Editing a minibinder against a DUF2691 family protein

The target, a DUF2691 family protein from Eubacteriales (possibly one domain of it): MKTYSIHSGLSKGRSIKSGWLVPADYDFWEPLVTYFIRKCTHFRIDCWIGETTAIERAKVHGENLDLGVNNMKAFTGEITDQFISELIHDPFDDEGKIKWFSIFLIKDDRILFSSEHYGSEFSASDLDEEDVEFVRSVMPVDFYLHVYDMDDYHETNF

The starting binder, 65 residues long: MNENKKKLIDQKIEQGVLYAKYQKLDPEEAKSVVFSYAWEHLSEMFDKEELRDYLESRGFKKINQ

The site ran across several of the target's strands and the loops beside them. The binder's N-terminal end met the loop from L65 to V69. Its first helix passed I111, E116 and S123 and reached a largely aromatic patch made of H146, Y148, M150 and Y153. Its second helix touched F158, H117, E121, W48 and M72.

All the structures and outcomes here came from computation, and none was measured in an experiment. Each step was made on the current lead, initially the starting binder, and compared with it. In the edits, residue numbers refer to the binder.

Step 1. With L18->G + E44->D, the modelled interface deteriorated sharply. L18, in the first helix, had nestled against the target's Y148, M150 and Y153, while E44 had hydrogen bonded to the target's N71 through its own backbone. The variant could not be placed reliably on the target, so its contacts were unknown. Glycine removes the whole side chain and destabilizes helices, whereas aspartate can still offer a backbone bond. That made L18->G the likelier cause, though the pair was not separated.

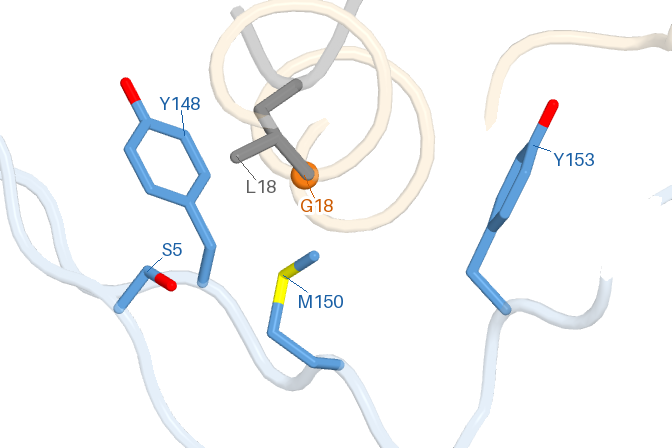
L18->G beside the target's Y148, M150 and Y153, with the old side chain gray, the new one orange and target residues blue. These views use one predicted model apiece and draw its polar contacts as dashes; a bond that most other predictions lack is treated as absent in the text.

Step 2. N4->Q + Q11->N was predicted to diminish binding greatly. N4 had rested on the target's L65 and L67 and hydrogen bonded to the backbone of D66, and Q11 had leaned on the target's I111. No dependable pose emerged. Both edits kept the amide and changed only its reach, suggesting that side-chain length mattered at one or both positions. The lead stayed unchanged.

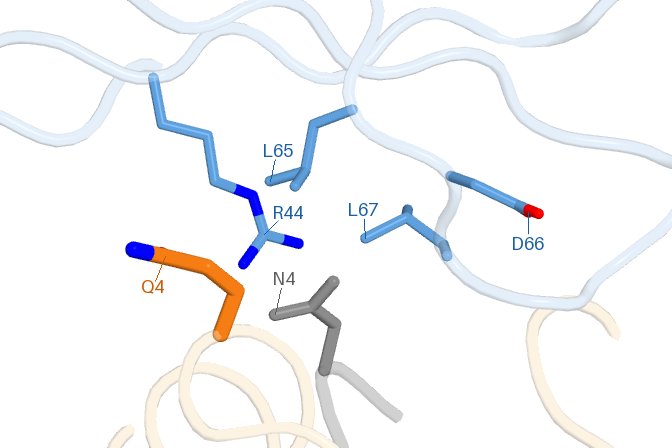
N4->Q with the target's R44, L65, D66 and L67.

Step 3. N2->K + K31->E made the modelled interface much poorer, and the binder's placement became uncertain. N2 had touched the target's G68, and K31, in the second helix, had lain against the target's F158. Lysine offers an aromatic ring a long aliphatic stem and a positive charge, both of which glutamate gives up in part or whole. A long, charged residue may also have suited the G68 loop badly. Neither edit was kept.

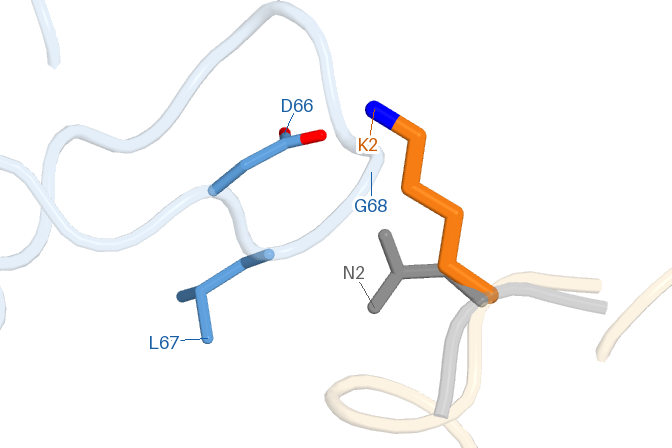
N2->K laid onto the earlier design's pose, near the target's D66, L67 and G68.

Step 4. After N2->R + Q15->N, predicted binding fell steeply. Besides N2's contact with G68, the lead had a hydrogen bond from Q15 to the target's S123, and the variant gave no trustworthy pose in which to look for either. Asparagine may have been too short to reach the serine. Position 2 had also now taken a long cation in two losing pairs, which hinted at a poor fit without proving it.

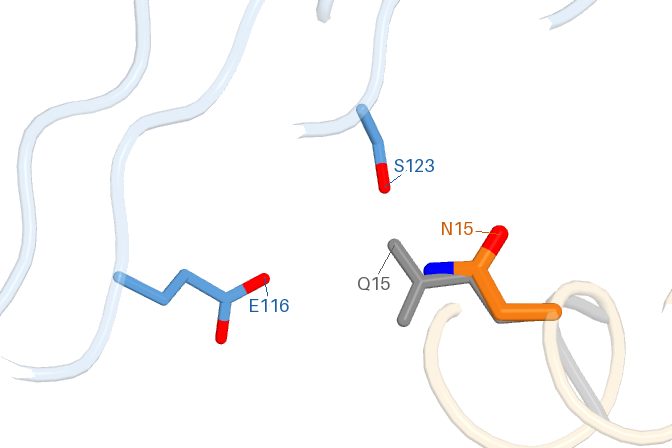
Q15->N laid onto the earlier design's pose, with the target's E116 and S123.

Step 5. L18->Q + F46->R was predicted to diminish binding, and the complex was left ill defined. Both original residues had made nonpolar contacts: L18 with the patch around the target's Y148, and F46, just past the second helix, with the target's V69. Polar groups pay a price for leaving water when no partner awaits them, which could have counted against either replacement. The starting binder remained the lead.

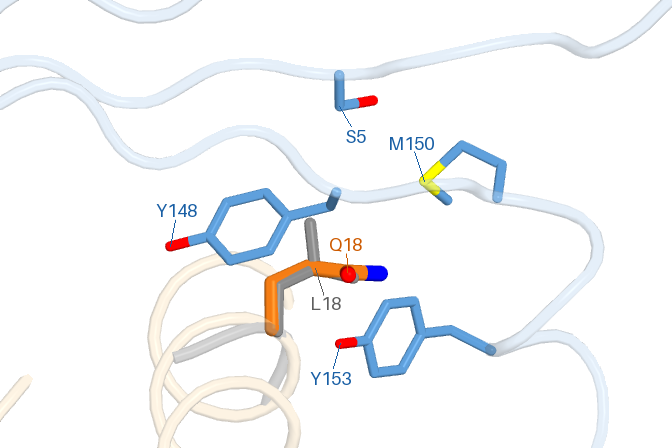
L18->Q laid onto the earlier design's pose, facing the target's Y148, M150 and Y153.

Step 6. The modelled interface deteriorated with Y22->L + Y37->M. Y22 had lain against the target's H146 and Y148, and Y37, in the second helix, had hydrogen bonded to the target's E121. The variant found no convincing position. Leucine lacks a flat ring to set against aromatic neighbors, and methionine has no hydroxyl to donate to a carboxylate, so hydrophobicity alone apparently could not replace both tyrosines.

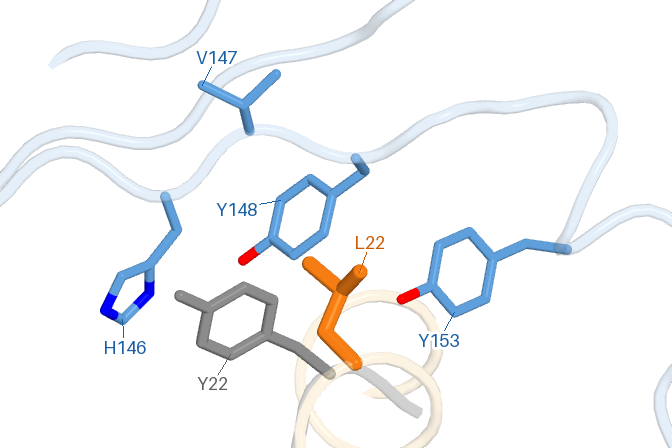
Y22->L laid onto the earlier design's pose, by the target's H146, Y148 and Y153.

Step 7. K21->F + Y22->E brought a large predicted loss of binding, with no reliable pose. K21 had lain along the target's Y153 and T156, hydrogen bonding to the backbone of the first and to the second as well. Phenylalanine cannot make such bonds. Next door, glutamate put a charge where Y22's ring had met H146 and Y148. Either change could plausibly have loosened this end of the first helix, and both were dropped.

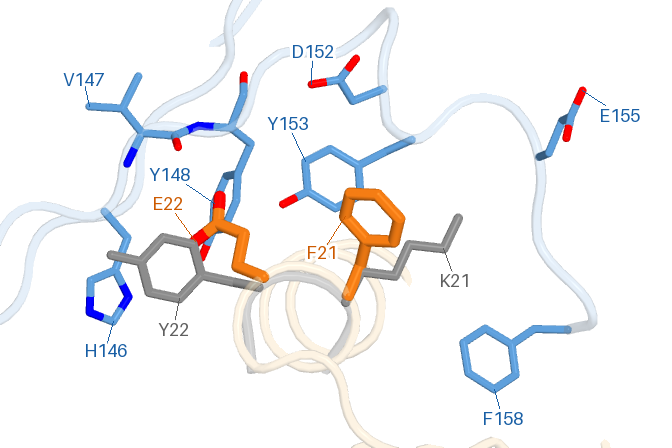
Y22->E and K21->F laid onto the earlier design's pose, with the target's H146, Y148, Y153 and F158.

Step 8. Q11->K + F46->W left the modelled interface weaker and the binding mode unresolved. Q11 had contacted the target's I111, a nonpolar neighbor with little to offer a charged amine. Tryptophan preserved the aromatic character F46 had presented to V69, but added bulk that may not have fitted. The earlier contacts could not say which mattered more.

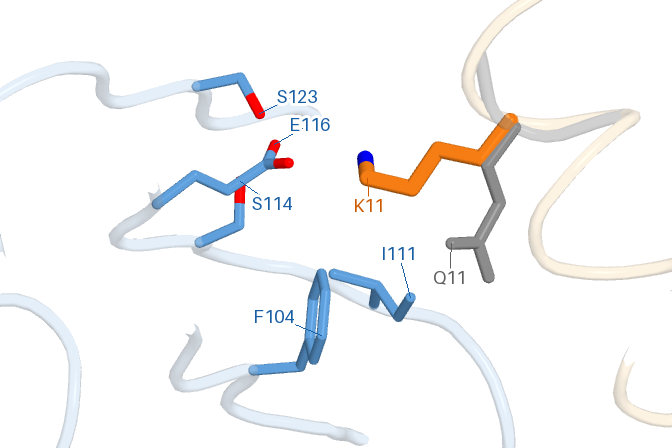
Q11->K among the target's F104, I111, S114, E116 and S123.

Step 9. For H41->Y + M45->L, predicted binding diminished. H41 had touched the target's H117 and E121 and hydrogen bonded to the latter, while M45 had settled against the target's W48 and M72. The variant's position was too uncertain to read. Tyrosine would hold its donor farther out than histidine, and branched leucine adapts to a surface less readily than methionine, so a shape mismatch was possible at either spot.

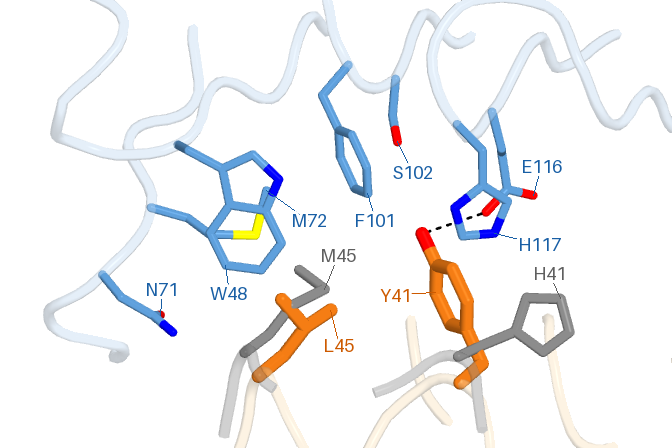
M45->L and H41->Y with the target's W48, M72, E116 and H117.

Step 10. Y22->N + F46->Q caused the modelled interface to deteriorate badly, leaving no credible pose. Amides replaced the rings that had faced the target's H146 and Y148 and its V69, and the loss of nonpolar surface was a reasonable explanation. Every replacement so far at 22 or 46 had been part of a losing pair, even the hydrophobic ones, so the shapes of the original rings may have mattered too.

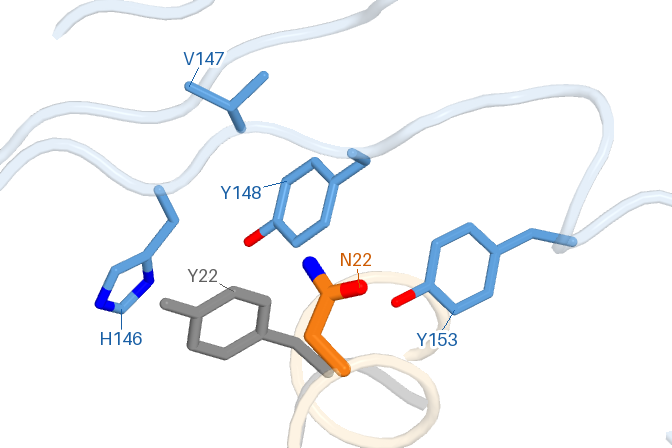
Y22->N laid onto the earlier design's pose, next to the target's H146, Y148 and Y153.

Step 11. N4->D + K31->P was predicted to diminish binding severely, and the binder no longer docked convincingly. Aspartate has N4's shape but lacks its amide donor, and it brought a negative charge close to the target's D66. Proline removed the lysine that had touched F158 and, having no backbone NH, could have distorted the second helix. The lead was again unchanged.

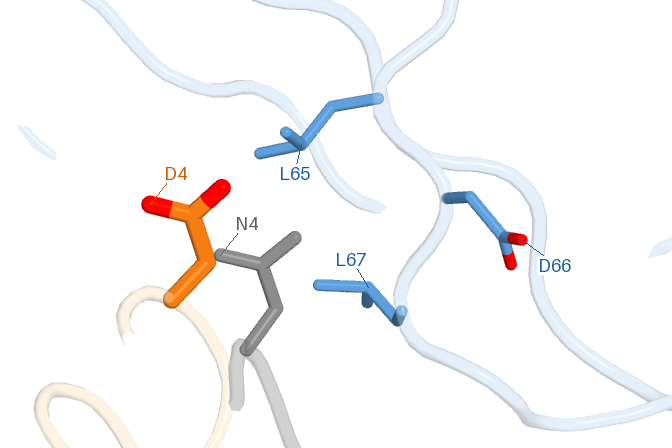
N4->D against the target's L65, D66 and L67.

Step 12. With V17->Y + E44->Q, the modelled interface lost ground and no firm pose was found. V17 had been in contact with the target's F158, and a much larger tyrosine may have crowded that ring. Glutamine should still have allowed E44's backbone bond to N71, although an effect of the lost charge could not be excluded.

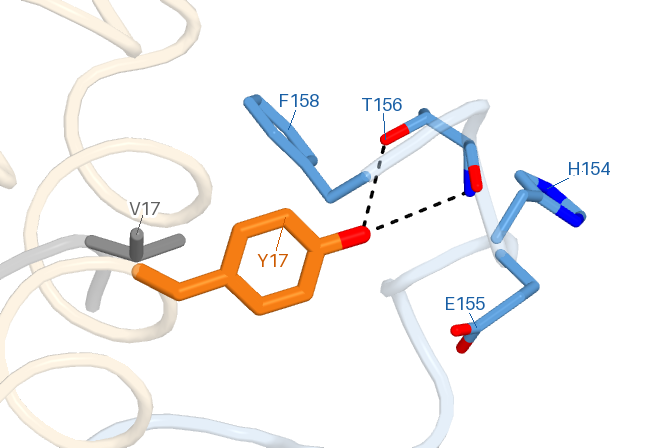
V17->Y near the target's H154, E155, T156 and F158.

Step 13. Y19->L + K61->Y left predicted binding essentially unchanged. Y19 had rested on the target's H146, whereas L19 only grazed H146 and Y148. Position 61, in a loop near the binder's C-terminus, had no lasting target contact as either residue. The ring at 19 therefore seemed dispensable in this setting, but with nothing gained, the edits were not carried forward.

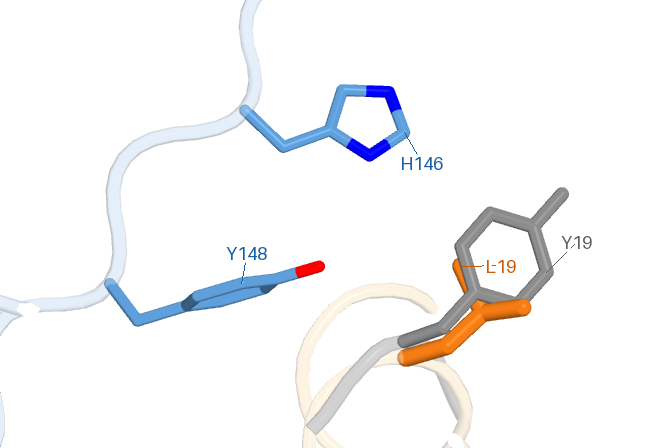
Y19->L beside the target's H146 and Y148.

Step 14. Q15->R + H41->R improved the modelled interface. R15 kept Q15's hydrogen bond to the target's S123, added one to S114, lay against H7 and formed salt bridges with E116 and E121. R41 traded the histidine's contacts with H117 and E121 for a salt bridge to E121. Elsewhere, the binder's N2 gained a bond to the D66 backbone and L8 met F104, while K31 left F158. Long, positively charged donors seemed to suit this acidic, serine-rich surface, though neither arginine was tested alone. This variant became the current lead.

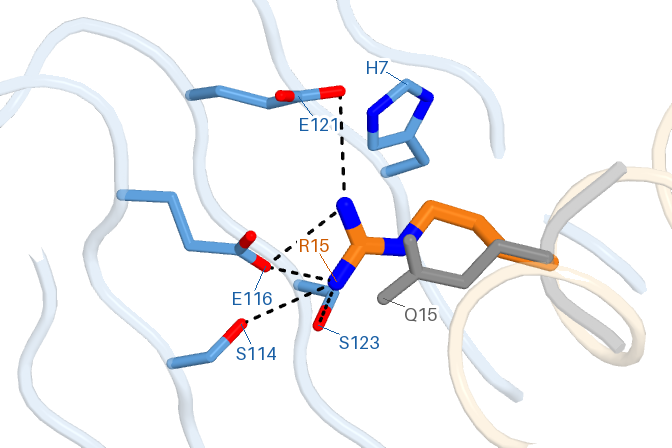
Q15->R with the target's H7, S114, E116, E121 and S123.

Step 15. K7->R + Q11->Y was predicted to diminish binding drastically, with the pose no longer trustworthy. In the current lead, Q11 had hydrogen bonded to the target's E116, and K7 had no persistent target contact. A bulky ring could have disturbed the polar arrangement around E116 in this variant, but the contacts did not really account for so large a drop. Both edits were discarded.

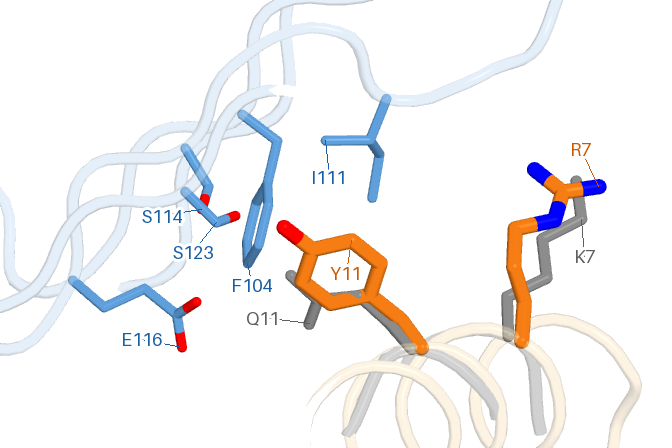
Q11->Y and K7->R laid onto the earlier design's pose, with the target's F104, I111 and E116.

Step 16. The modelled interface deteriorated heavily with L18->A + Y37->R, and the variant could not be positioned with confidence. Alanine favors helices but would cover little of the target's Y148, M150 and Y153. Arginine in place of Y37 might have paired with E121, but R15 and R41 already did, so another cation risked crowding and repulsion. The lead from step 14 stood.

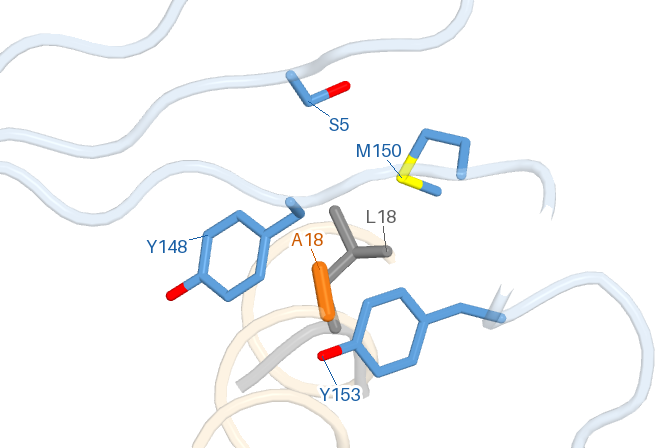
L18->A facing the target's Y148, M150 and Y153.

Step 17. Q11->I + Y19->L produced a steep fall in predicted binding and no clear pose. Isoleucine could not reproduce Q11's hydrogen bond to the target's E116, and leucine took away the ring on H146. Since Y19->L had been tolerated in step 13, suspicion fell mainly on Q11->I, although that comparison involved a different lead.

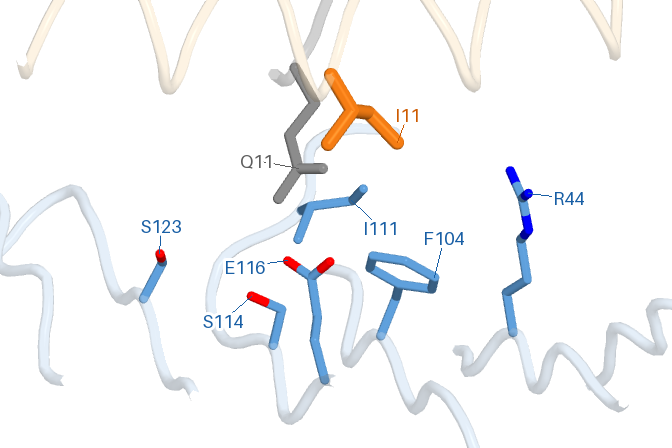
Q11->I among the target's F104, I111, S114 and E116.

Step 18. Q11->Y + K12->Y was predicted to boost binding greatly, and the variant became the lead. Y11 gave up the hydrogen bond to the target's E116 and settled on I111. Y12 replaced the lysine's salt bridge to E116 with a hydrogen bond and close packing against it. The binder's R15 lost its own bridge to E116 but gained bonds to S5 and the I6 backbone, L8 moved from F104 to R44, and N2 lost a hydrogen bond to D66. The tyrosines seemed to divide the work, one covering nonpolar surface and the other satisfying the carboxylate. Because Q11->Y had lost alongside K7->R, its value apparently depended on its partner, and K12->Y was never tried alone.

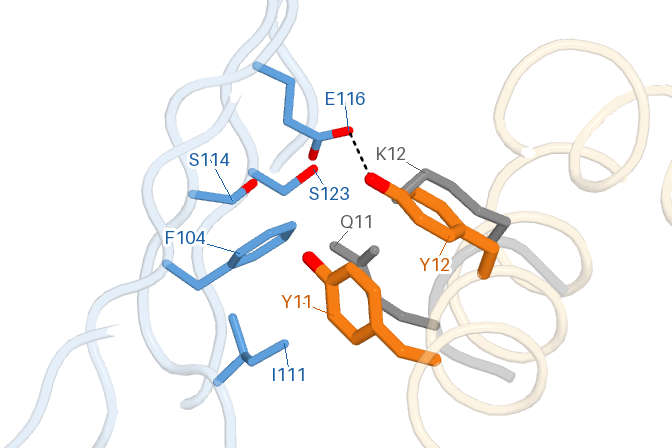
Q11->Y and K12->Y with the target's F104, I111, S114, E116 and S123.

The best design overall came from step 18 and carried Q11->Y + K12->Y + Q15->R + H41->R. Its modelled interface was confidently placed and far better than the starting one.

Its sequence: MNENKKKLIDYYIERGVLYAKYQKLDPEEAKSVVFSYAWERLSEMFDKEELRDYLESRGFKKINQ

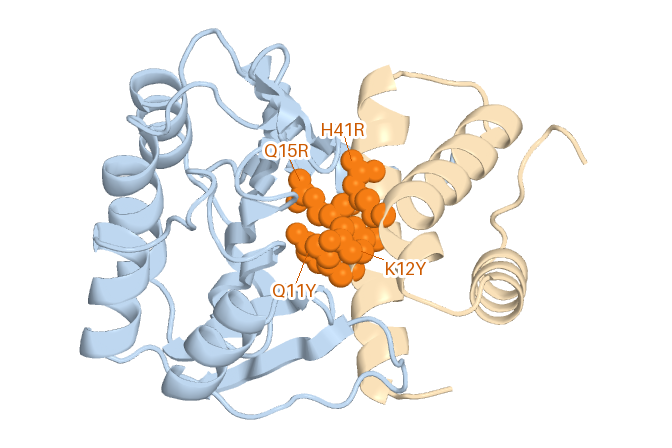
The whole final complex, with the target pale blue, the binder pale orange and the side chains that differ from the start as orange spheres.

As for what this target wants, the predictions favored long donors and aromatic rings over its central strands. On the binder, that meant tyrosines together at 11 and 12, meeting the target's I111 and E116, arginine at 15, finally bonded to S5, S125 and the I6 backbone, and arginine at 41, paired with E121.

Around that center, they favored keeping the original fit: binder L18 and Y22 on the aromatic patch, M45 on M72, F46 on V69, and short amides at 2 and 4 by the D66 backbone. The target's F158 ended up surrounded by the binder's V17, A20, K21, P27, A30, K31 and V34. The ring at 19 looked less important.

The predictions disfavored small or polar residues at 18, replacing the rings at 22 and 46, long cations at 2, extra bulk at 17, and glutamate or proline at 31. Since every edit came with a partner, these cautions are inferences from pairs and remain untested for single residues.